Single and paired replacements in a nanobody against a Flammeovirga HPt domain-containing protein

The target is an HPt domain-containing protein from Flammeovirga.

Target sequence: MLTDVDFDGLYDIADGDEEFLFSILLVIEKNLKEYPSEMTALLNNNAILEFGKKAHKLKSSTAYLGHQELEELLIFMEDALNHEKTELEEKLKQLTMLSEAVLVNIHKKIEELS

Starting nanobody (VHH), numbered sequentially rather than by an antibody scheme: QVQLVESGGGLVQAGGSLRLSCAASGFTDVLFEDGWYRQAPGKQRELVAAIGILGKTDYADFVKGRFTISRGNAKNTVYLQMNSLSVEDTAVYYCATSLVDEDDIANVYYWGQGTQVTVSS

Backbone model:
Amino acid sequence: MLTDVDFDGLYDIADGDEEFLFSILLVIEKNLKEYPSEMTALLNNNAILEFGKKAHKLKSSTAYLGHQELEELLIFMEDALNHEKTELEEKLKQLTMLSEAVLVNIHKKIEELS
Amino acid sequence: QVQLVESGGGLVQAGGSLRLSCAASGFTDVLFEDGWYRQAPGKQRELVAAIGILGKTDYADFVKGRFTISRGNAKNTVYLQMNSLSVEDTAVYYCATSLVDEDDIANVYYWGQGTQVTVSS
């Protein structure tokens, strides 16, 4: 079951400009496709500080989606220095699954605007 | 690093045509809008034409149908076709690109160094 994404926040920062909204959605799409695997590589190399920075960046781009579960995962992983590696691995698995589900909603919205 | 390089400027007689090109490289962020601006001596820089990611165009009133902005097939080149040129079009022409910053979801603007267009009577 797909978790509903609330696009109201994105419409607000785009101020009704559909071309800006489209560009924002492409940013979010790119980051959701790329960051989970980048974060997996960072964690496998014990680059914990960089892992946390990557989580922070993904949180910033996805904050306007209104997706509470995604946001809570990213807040946890952003604070990576205070968590065990095995906890971070578990959260990353959840992030990968949620990113795939959220991407379905993002792709639908991109199609509507194109 | 984002780099914008203009070409196609030069000297042309009034009534003539020029085609400006802007080659972009080094993008790591998502495109929002490309544009052409100009600055004549003693004047402020002003918009000439813009083209958005979905292809919507916008032109300054003084263009009056004489110029056309377009994007190349690869989407890393932007053109300005300028027809029916007059002395008032003499200026340095700059391309500009705005991208959406992946971190802040905000516009970031990049400028070329400009290409001179001189229209003689």

Every structure here is computed, and every verdict on binding comes from assessing those modelled interfaces, not from measurement.

1. Is p.Ile53Tyr/p.Val100Tyr a gain-of-affinity change? In the starting design, our first parent, the binder's Ile53 in CDR2 rests against target Phe22 and has a backbone hydrogen bond to target Glu19. Its Val100, in CDR3, lies on the target's helical residues Phe20, Ser23 and Val27. Result: No, predicted affinity falls, and the parent stays. The variant cannot be placed reliably on the target, so its contacts are unknown. Tyrosine may be too bulky where a smaller aliphatic side chain meets a helix, but either replacement could be responsible.

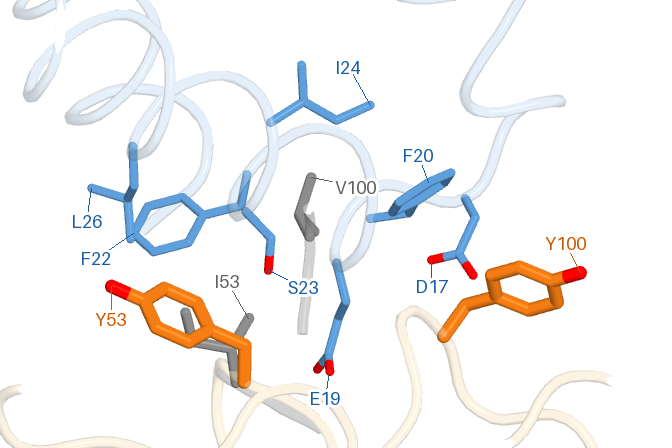
The p.Ile53Tyr/p.Val100Tyr variant is laid onto the parent's pose near target Glu19, Phe20, Phe22 and Ser23, with old side chains gray, new ones orange and target residues blue. Dashes in these pictures mark polar contacts in a single prediction; the text goes by what most predictions agree on, which may be fewer bonds.

2. What is your verdict on p.Lys56Thr/p.Glu102Asp: a help, a hindrance, or neither? The binder's Lys56 in CDR2 has a backbone hydrogen bond to target Glu19, while its Glu102 in CDR3 forms a salt bridge with target Lys30. Result: A hindrance to predicted binding, so neither replacement is kept. No dependable model of the complex emerges. Aspartate preserves the charge but shortens the reach, which might strain the salt bridge, although the threonine's effect cannot be separated out.

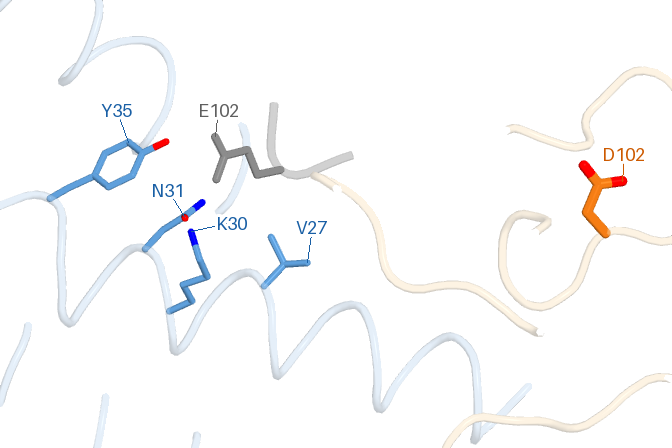
The p.Glu102Asp replacement is overlaid on the parent's pose beside target Val27, Lys30, Asn31 and Tyr35.

3. How would you characterise the effect of p.Phe32Ile/p.Ile53Gln? The binder's Phe32 in CDR1 leans on target Glu19 and Phe20, and its Ile53 meets target Glu19 and Phe22. Result: Unfavourable: modelled binding suffers, and the parent stands. The variant's position on the target is uncertain. Giving up an aromatic ring and making an aliphatic site polar could each leave the target's phenylalanines less well covered.

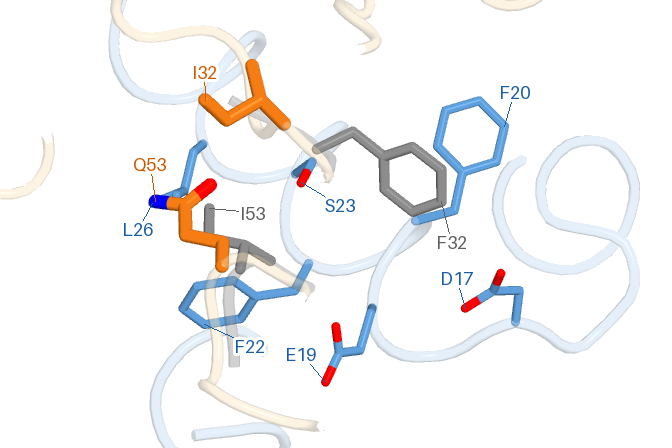
The p.Phe32Ile/p.Ile53Gln variant is superimposed on the parent's pose, with target Glu19, Phe20 and Phe22 among the residues drawn.

4. Does p.Phe32Asn/p.Gly52Asn make this nanobody a better binder? Its Phe32 again starts out against target Glu19 and Phe20, while its Gly52 in CDR2 only grazes that glutamate. Result: No, it is predicted to be a worse one, and the pair is dropped. There is no trustworthy pose to inspect. A small amide is plausibly a poor substitute for a ring beside target Phe20, though the replacement of glycine may also contribute.

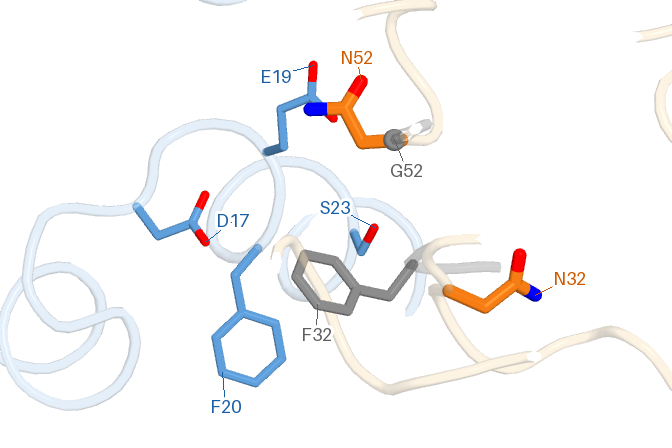
The p.Phe32Asn/p.Gly52Asn variant is set on the parent's pose next to target Asp17, Glu19, Phe20 and Ser23.

5. Does p.Gly52Lys bring a gain in affinity? With no side chain, the binder's Gly52 makes only glancing contact with target Glu19. Result: Yes, predicted affinity improves, and this variant becomes the parent. The new Lys52 lies along target Glu19 and forms a salt bridge with Asp17, in a target loop. The likely benefit is that a long, positively charged side chain reaches an acidic patch that glycine leaves largely unused.

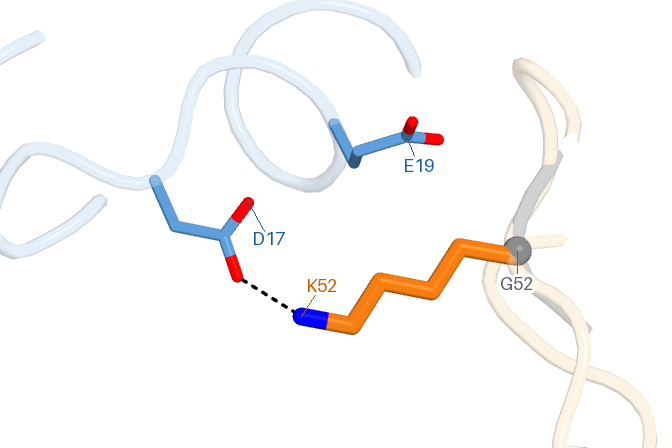
The p.Gly52Lys replacement is shown with target Asp17 and Glu19.

6. Would you call p.Asp103Lys/p.Ile105Thr a help, a hindrance, or neither? In the binder's CDR3, Asp103 sits against target Lys57 and forms a salt bridge with it, and Ile105 touches target Ile24 and Val27. Result: A hindrance, by prediction, and the parent is retained. The binding geometry is unresolved, but chemistry suggests two possible costs. Lysine puts a positive charge opposite another, and threonine brings a hydroxyl and less hydrocarbon to a nonpolar surface.

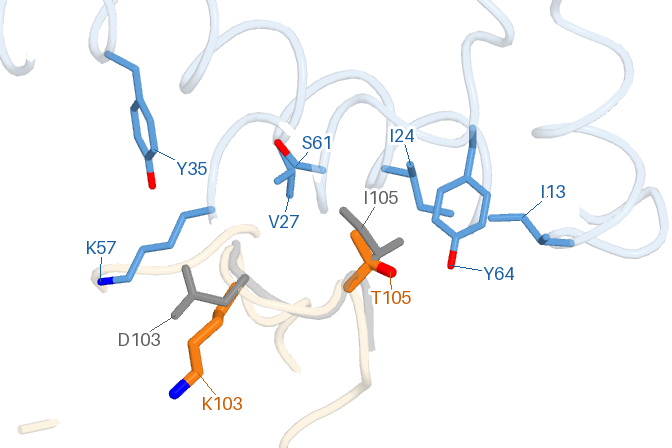
The p.Asp103Lys/p.Ile105Thr replacements appear with target residues including Ile24, Val27, Lys57 and Ser61.

7. What effect on binding do you expect from p.Thr28Asp? The binder's Thr28, in CDR1, just brushes target Lys30. Result: Neutral: computed binding is about the same, and the parent keeps its threonine. Asp28 also makes only marginal contact with that lysine. Opposite charges attract, but this position seems too peripheral for them to form a useful pair.

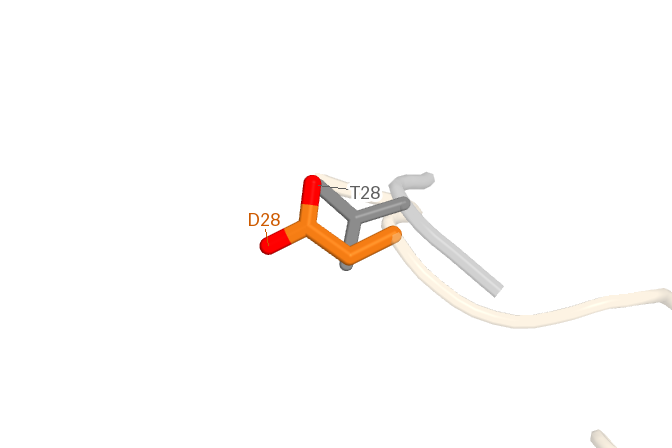
The p.Thr28Asp replacement is shown alone, with no target residue near enough to draw.

8. Is the nanobody a better binder with p.Lys56Phe? In the current parent, its Lys56 scarcely reaches target Glu19. Result: No, the prediction is for a worse one, and the replacement is set aside. No reliable pose is found, and so faint an original contact does little to explain the loss. Perhaps a large nonpolar ring is ill suited to the edge of an acidic patch.

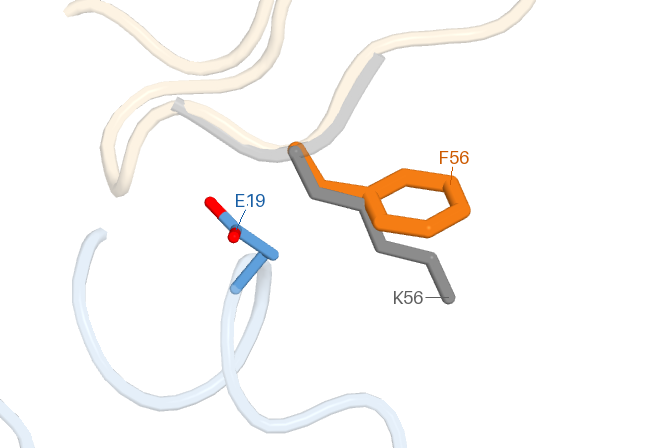
The p.Lys56Phe replacement is drawn beside target Glu19.

9. Is p.Ile105Asn a gain-of-affinity replacement? The binder's Ile105 nestles against the target's Ile24 and Val27, both in a helix. Result: No, it sharply reduces predicted affinity, and isoleucine stays. The complex is too uncertain to yield contacts, but this time the loss belongs to a single position. Those aliphatic target side chains offer an amide no hydrogen bonds in exchange for the water it would shed, so the site probably needs a hydrophobic partner.

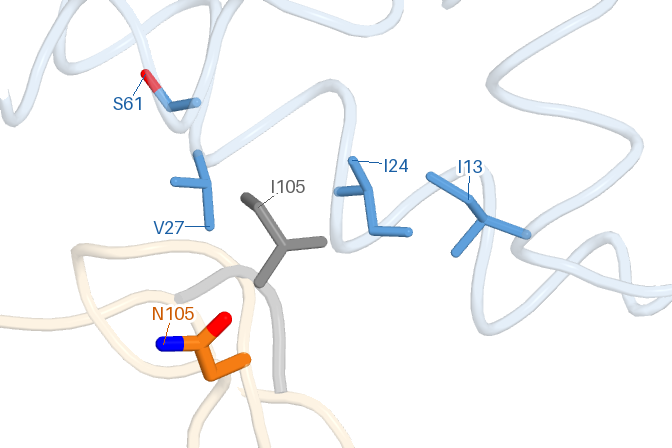
The p.Ile105Asn replacement is shown among target Ile13, Ile24, Val27 and Ser61.

10. How do you judge p.Phe32Trp/p.Leu54Val: help, hindrance, or neither? The binder's Phe32 now contacts target Glu19, Phe20 and Ser23. Its Leu54, in CDR2, rests on target Glu19 and Phe22, with a backbone hydrogen bond to the glutamate. Result: A large hindrance to modelled binding, so the parent is unchanged. The variant has no well-defined placement. Both sites remain hydrophobic, which points toward shape: tryptophan may crowd the helix, valine may fall short of it, or both.

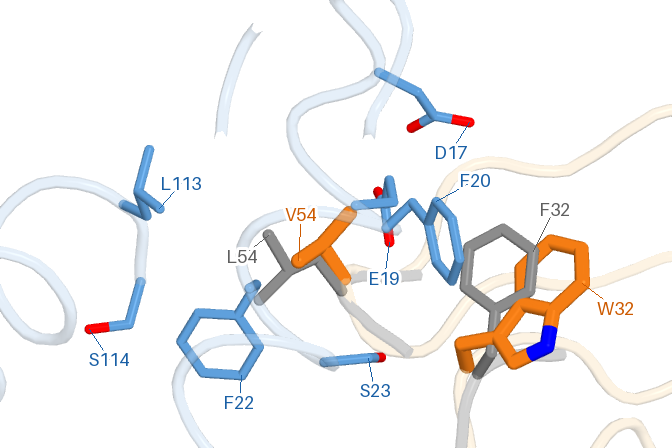
The p.Phe32Trp/p.Leu54Val variant is laid over the parent's pose near target Glu19, Phe20, Phe22 and Ser23.

11. How would you describe the effect of p.Asp103Glu/p.Asn107Leu? The binder's Asp103 lies against target Lys57 in a salt bridge, and its Asn107, also in CDR3, touches target Phe20. Result: Strongly favourable: predicted binding improves greatly, and both replacements enter the parent. Glu103 still touches the lysine, though without the salt bridge, and Leu107 still meets the phenylalanine. Leucine may suit an aromatic face better than an amide does, but the contacts do not explain so large a gain, and neither replacement can claim it alone.

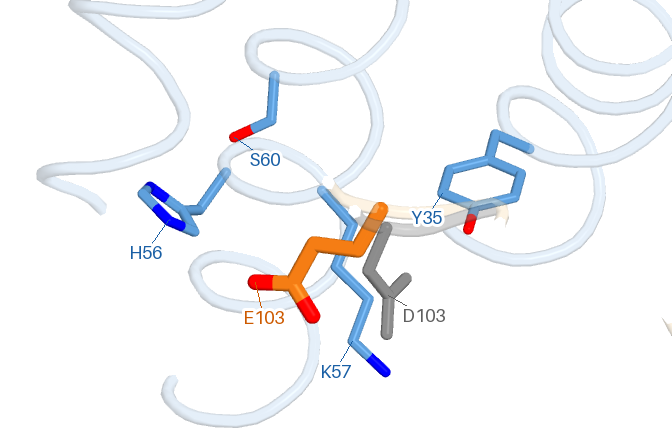
The p.Asp103Glu replacement appears with target Tyr35, His56, Lys57 and Ser60.

12. Does p.Val30Leu give us a better binder? The nanobody's Val30, in CDR1, sits across target Ser23, Leu26 and Val27. Result: No, a much worse one in the prediction, and valine is retained. Leu30 touches only target Val27, having lost the serine and leucine. Leucine branches farther from the backbone than valine, so despite its extra carbon it probably fits this stretch of helix less closely.

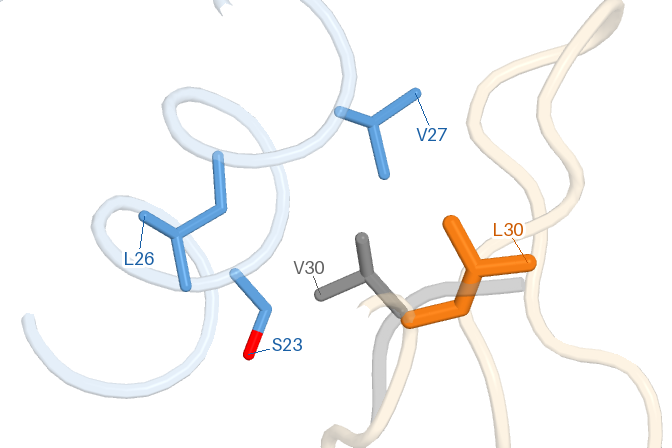
The p.Val30Leu replacement is drawn with target Ser23, Leu26 and Val27.

13. Is affinity gained with p.Val30Ile/p.Lys56Ser? The binder's Val30 covers target Ser23, Leu26 and Val27, and in this parent its Lys56 lies against target Glu19 with a backbone hydrogen bond. Result: Yes, computed affinity improves, and both replacements are carried forward. Ile30 preserves valine's contacts, and Ser56 hydrogen-bonds to target Glu19. Nearby, binder Gly55 gains a backbone hydrogen bond to that glutamate as binder Ile53 loses one. Isoleucine shares valine's branching near the backbone, and serine offers a compact hydrogen-bond donor; either might account for the improvement.

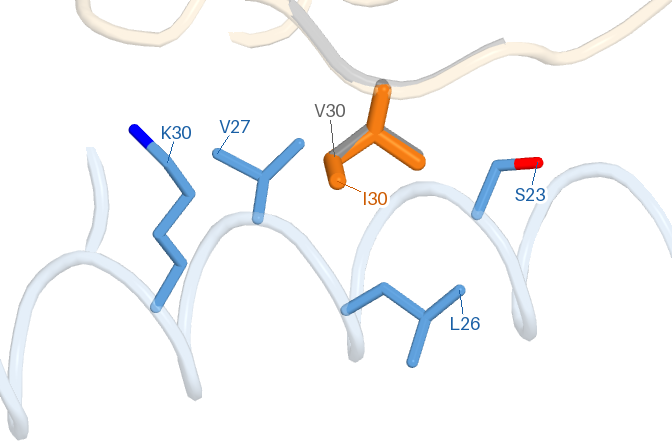
The p.Val30Ile replacement is shown beside target Ser23, Leu26, Val27 and Lys30.

14. And your verdict on p.Leu54Arg: does it help, hinder, or do neither? The binder's Leu54 presses on target Glu19 and Phe22 and has a backbone hydrogen bond to the former. Result: It hinders predicted binding severely and is not kept. Arg54 touches target Glu18 and Phe22, forms salt bridges with target Glu18 and Glu19, and hydrogen-bonds to the backbone of target Leu113. However, target Asp17 loses its salt bridge with binder Lys52 and its contact with binder Phe32, while binder Ile53 no longer rests on target Glu19. Accommodating arginine apparently costs the neighbours more than its own interactions repay.

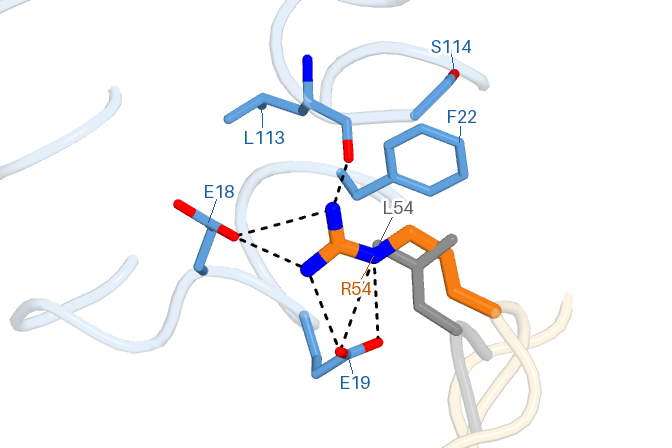
The p.Leu54Arg replacement appears with target Glu18, Glu19, Phe22, Leu113 and Ser114.

15. How should we characterise p.Ile53Lys? The binder's Ile53 currently lies against target Glu19 and Phe22. Result: Strongly unfavourable: binding is expected to suffer badly, and the parent remains. The modelling settles on no convincing arrangement. Despite the nearby negative charge, this position's job is probably to cover target Phe22, a reading consistent with the earlier pairs containing tyrosine or glutamine here.

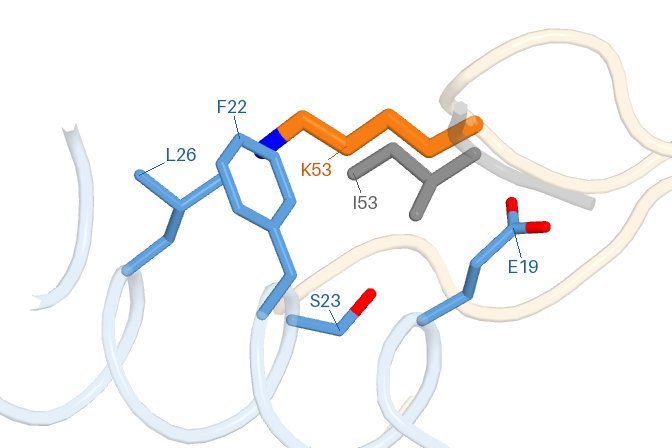
The p.Ile53Lys variant is overlaid on the parent's pose beside target Glu19, Phe22, Ser23 and Leu26.

16. Does p.Ile105Leu make this a better binder? In the present parent, the nanobody's Ile105 touches target Ile24 and Ser61. Result: Yes, a far better one by prediction, and the replacement is adopted. Leu105 keeps those contacts and adds target Val27 and Tyr64. Binder Glu102 gains a salt bridge with target Lys57, and binder Glu103 a hydrogen bond to target His56, although binder Gly55 loses its backbone bond to target Glu19. Moving the branch outward seems to fill this largely hydrophobic site better and may help the rest of CDR3 settle.

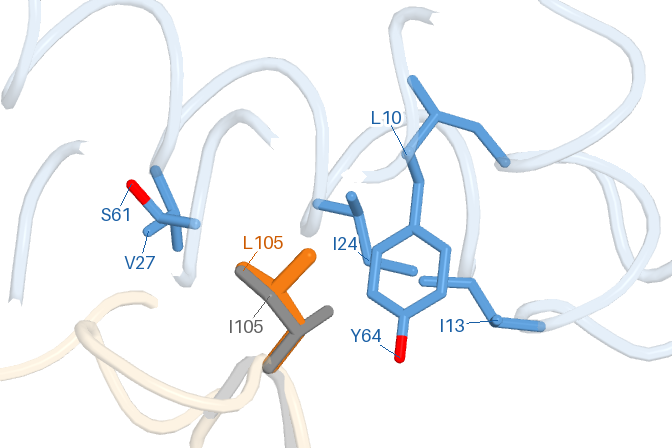
The p.Ile105Leu replacement is shown among target Leu10, Ile13, Ile24, Val27, Ser61 and Tyr64.

The best design overall carries p.Val30Ile/p.Gly52Lys/p.Lys56Ser/p.Asp103Glu/p.Ile105Leu/p.Asn107Leu. Its interface is modelled with confidence, and it is predicted to bind far better than the starting nanobody.

Final sequence: QVQLVESGGGLVQAGGSLRLSCAASGFTDILFEDGWYRQAPGKQRELVAAIKILGSTDYADFVKGRFTISRGNAKNTVYLQMNSLSVEDTAVYYCATSLVDEEDLALVYYWGQGTQVTVSS

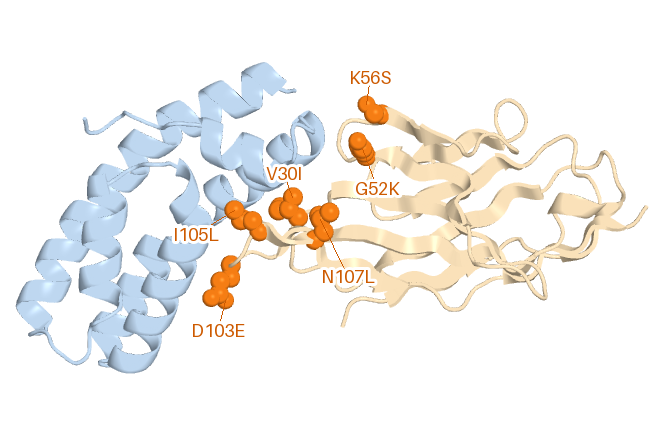
The whole final complex is shown with the target pale blue, the binder pale orange, and side chains that differ from the start as orange spheres.

What, then, does this target want? The predictions favour closely fitted hydrophobic side chains along its helical surface from Phe20 to Val27, supplied by binder Ile30, Phe32, Ile53, Leu54, Val100, Leu105 and Leu107. Shape matters: they prefer valine or isoleucine to leucine at binder position 30, but leucine to isoleucine at 105.

Around that core, the favoured design matches polarity. Binder Lys52 pairs with target Asp17, binder Ser56 hydrogen-bonds to target Glu19, and backbone bonds link binder Leu31 and Leu54 to target Ser23 and Glu19, respectively. In CDR3, the acidic Glu102 engages target Asn31, Tyr35 and Lys57, and Glu103 engages target His56, Lys57 and Ser61.

The predictions argue against positive charge at binder positions 53 and 54, phenylalanine at 56 and a polar side chain at 105. On the weaker evidence of paired replacements, they also discourage changing binder Phe32 or Val100, shortening Glu102, or reversing the charge at 103. They favour a new salt bridge where it leaves the neighbouring contacts intact.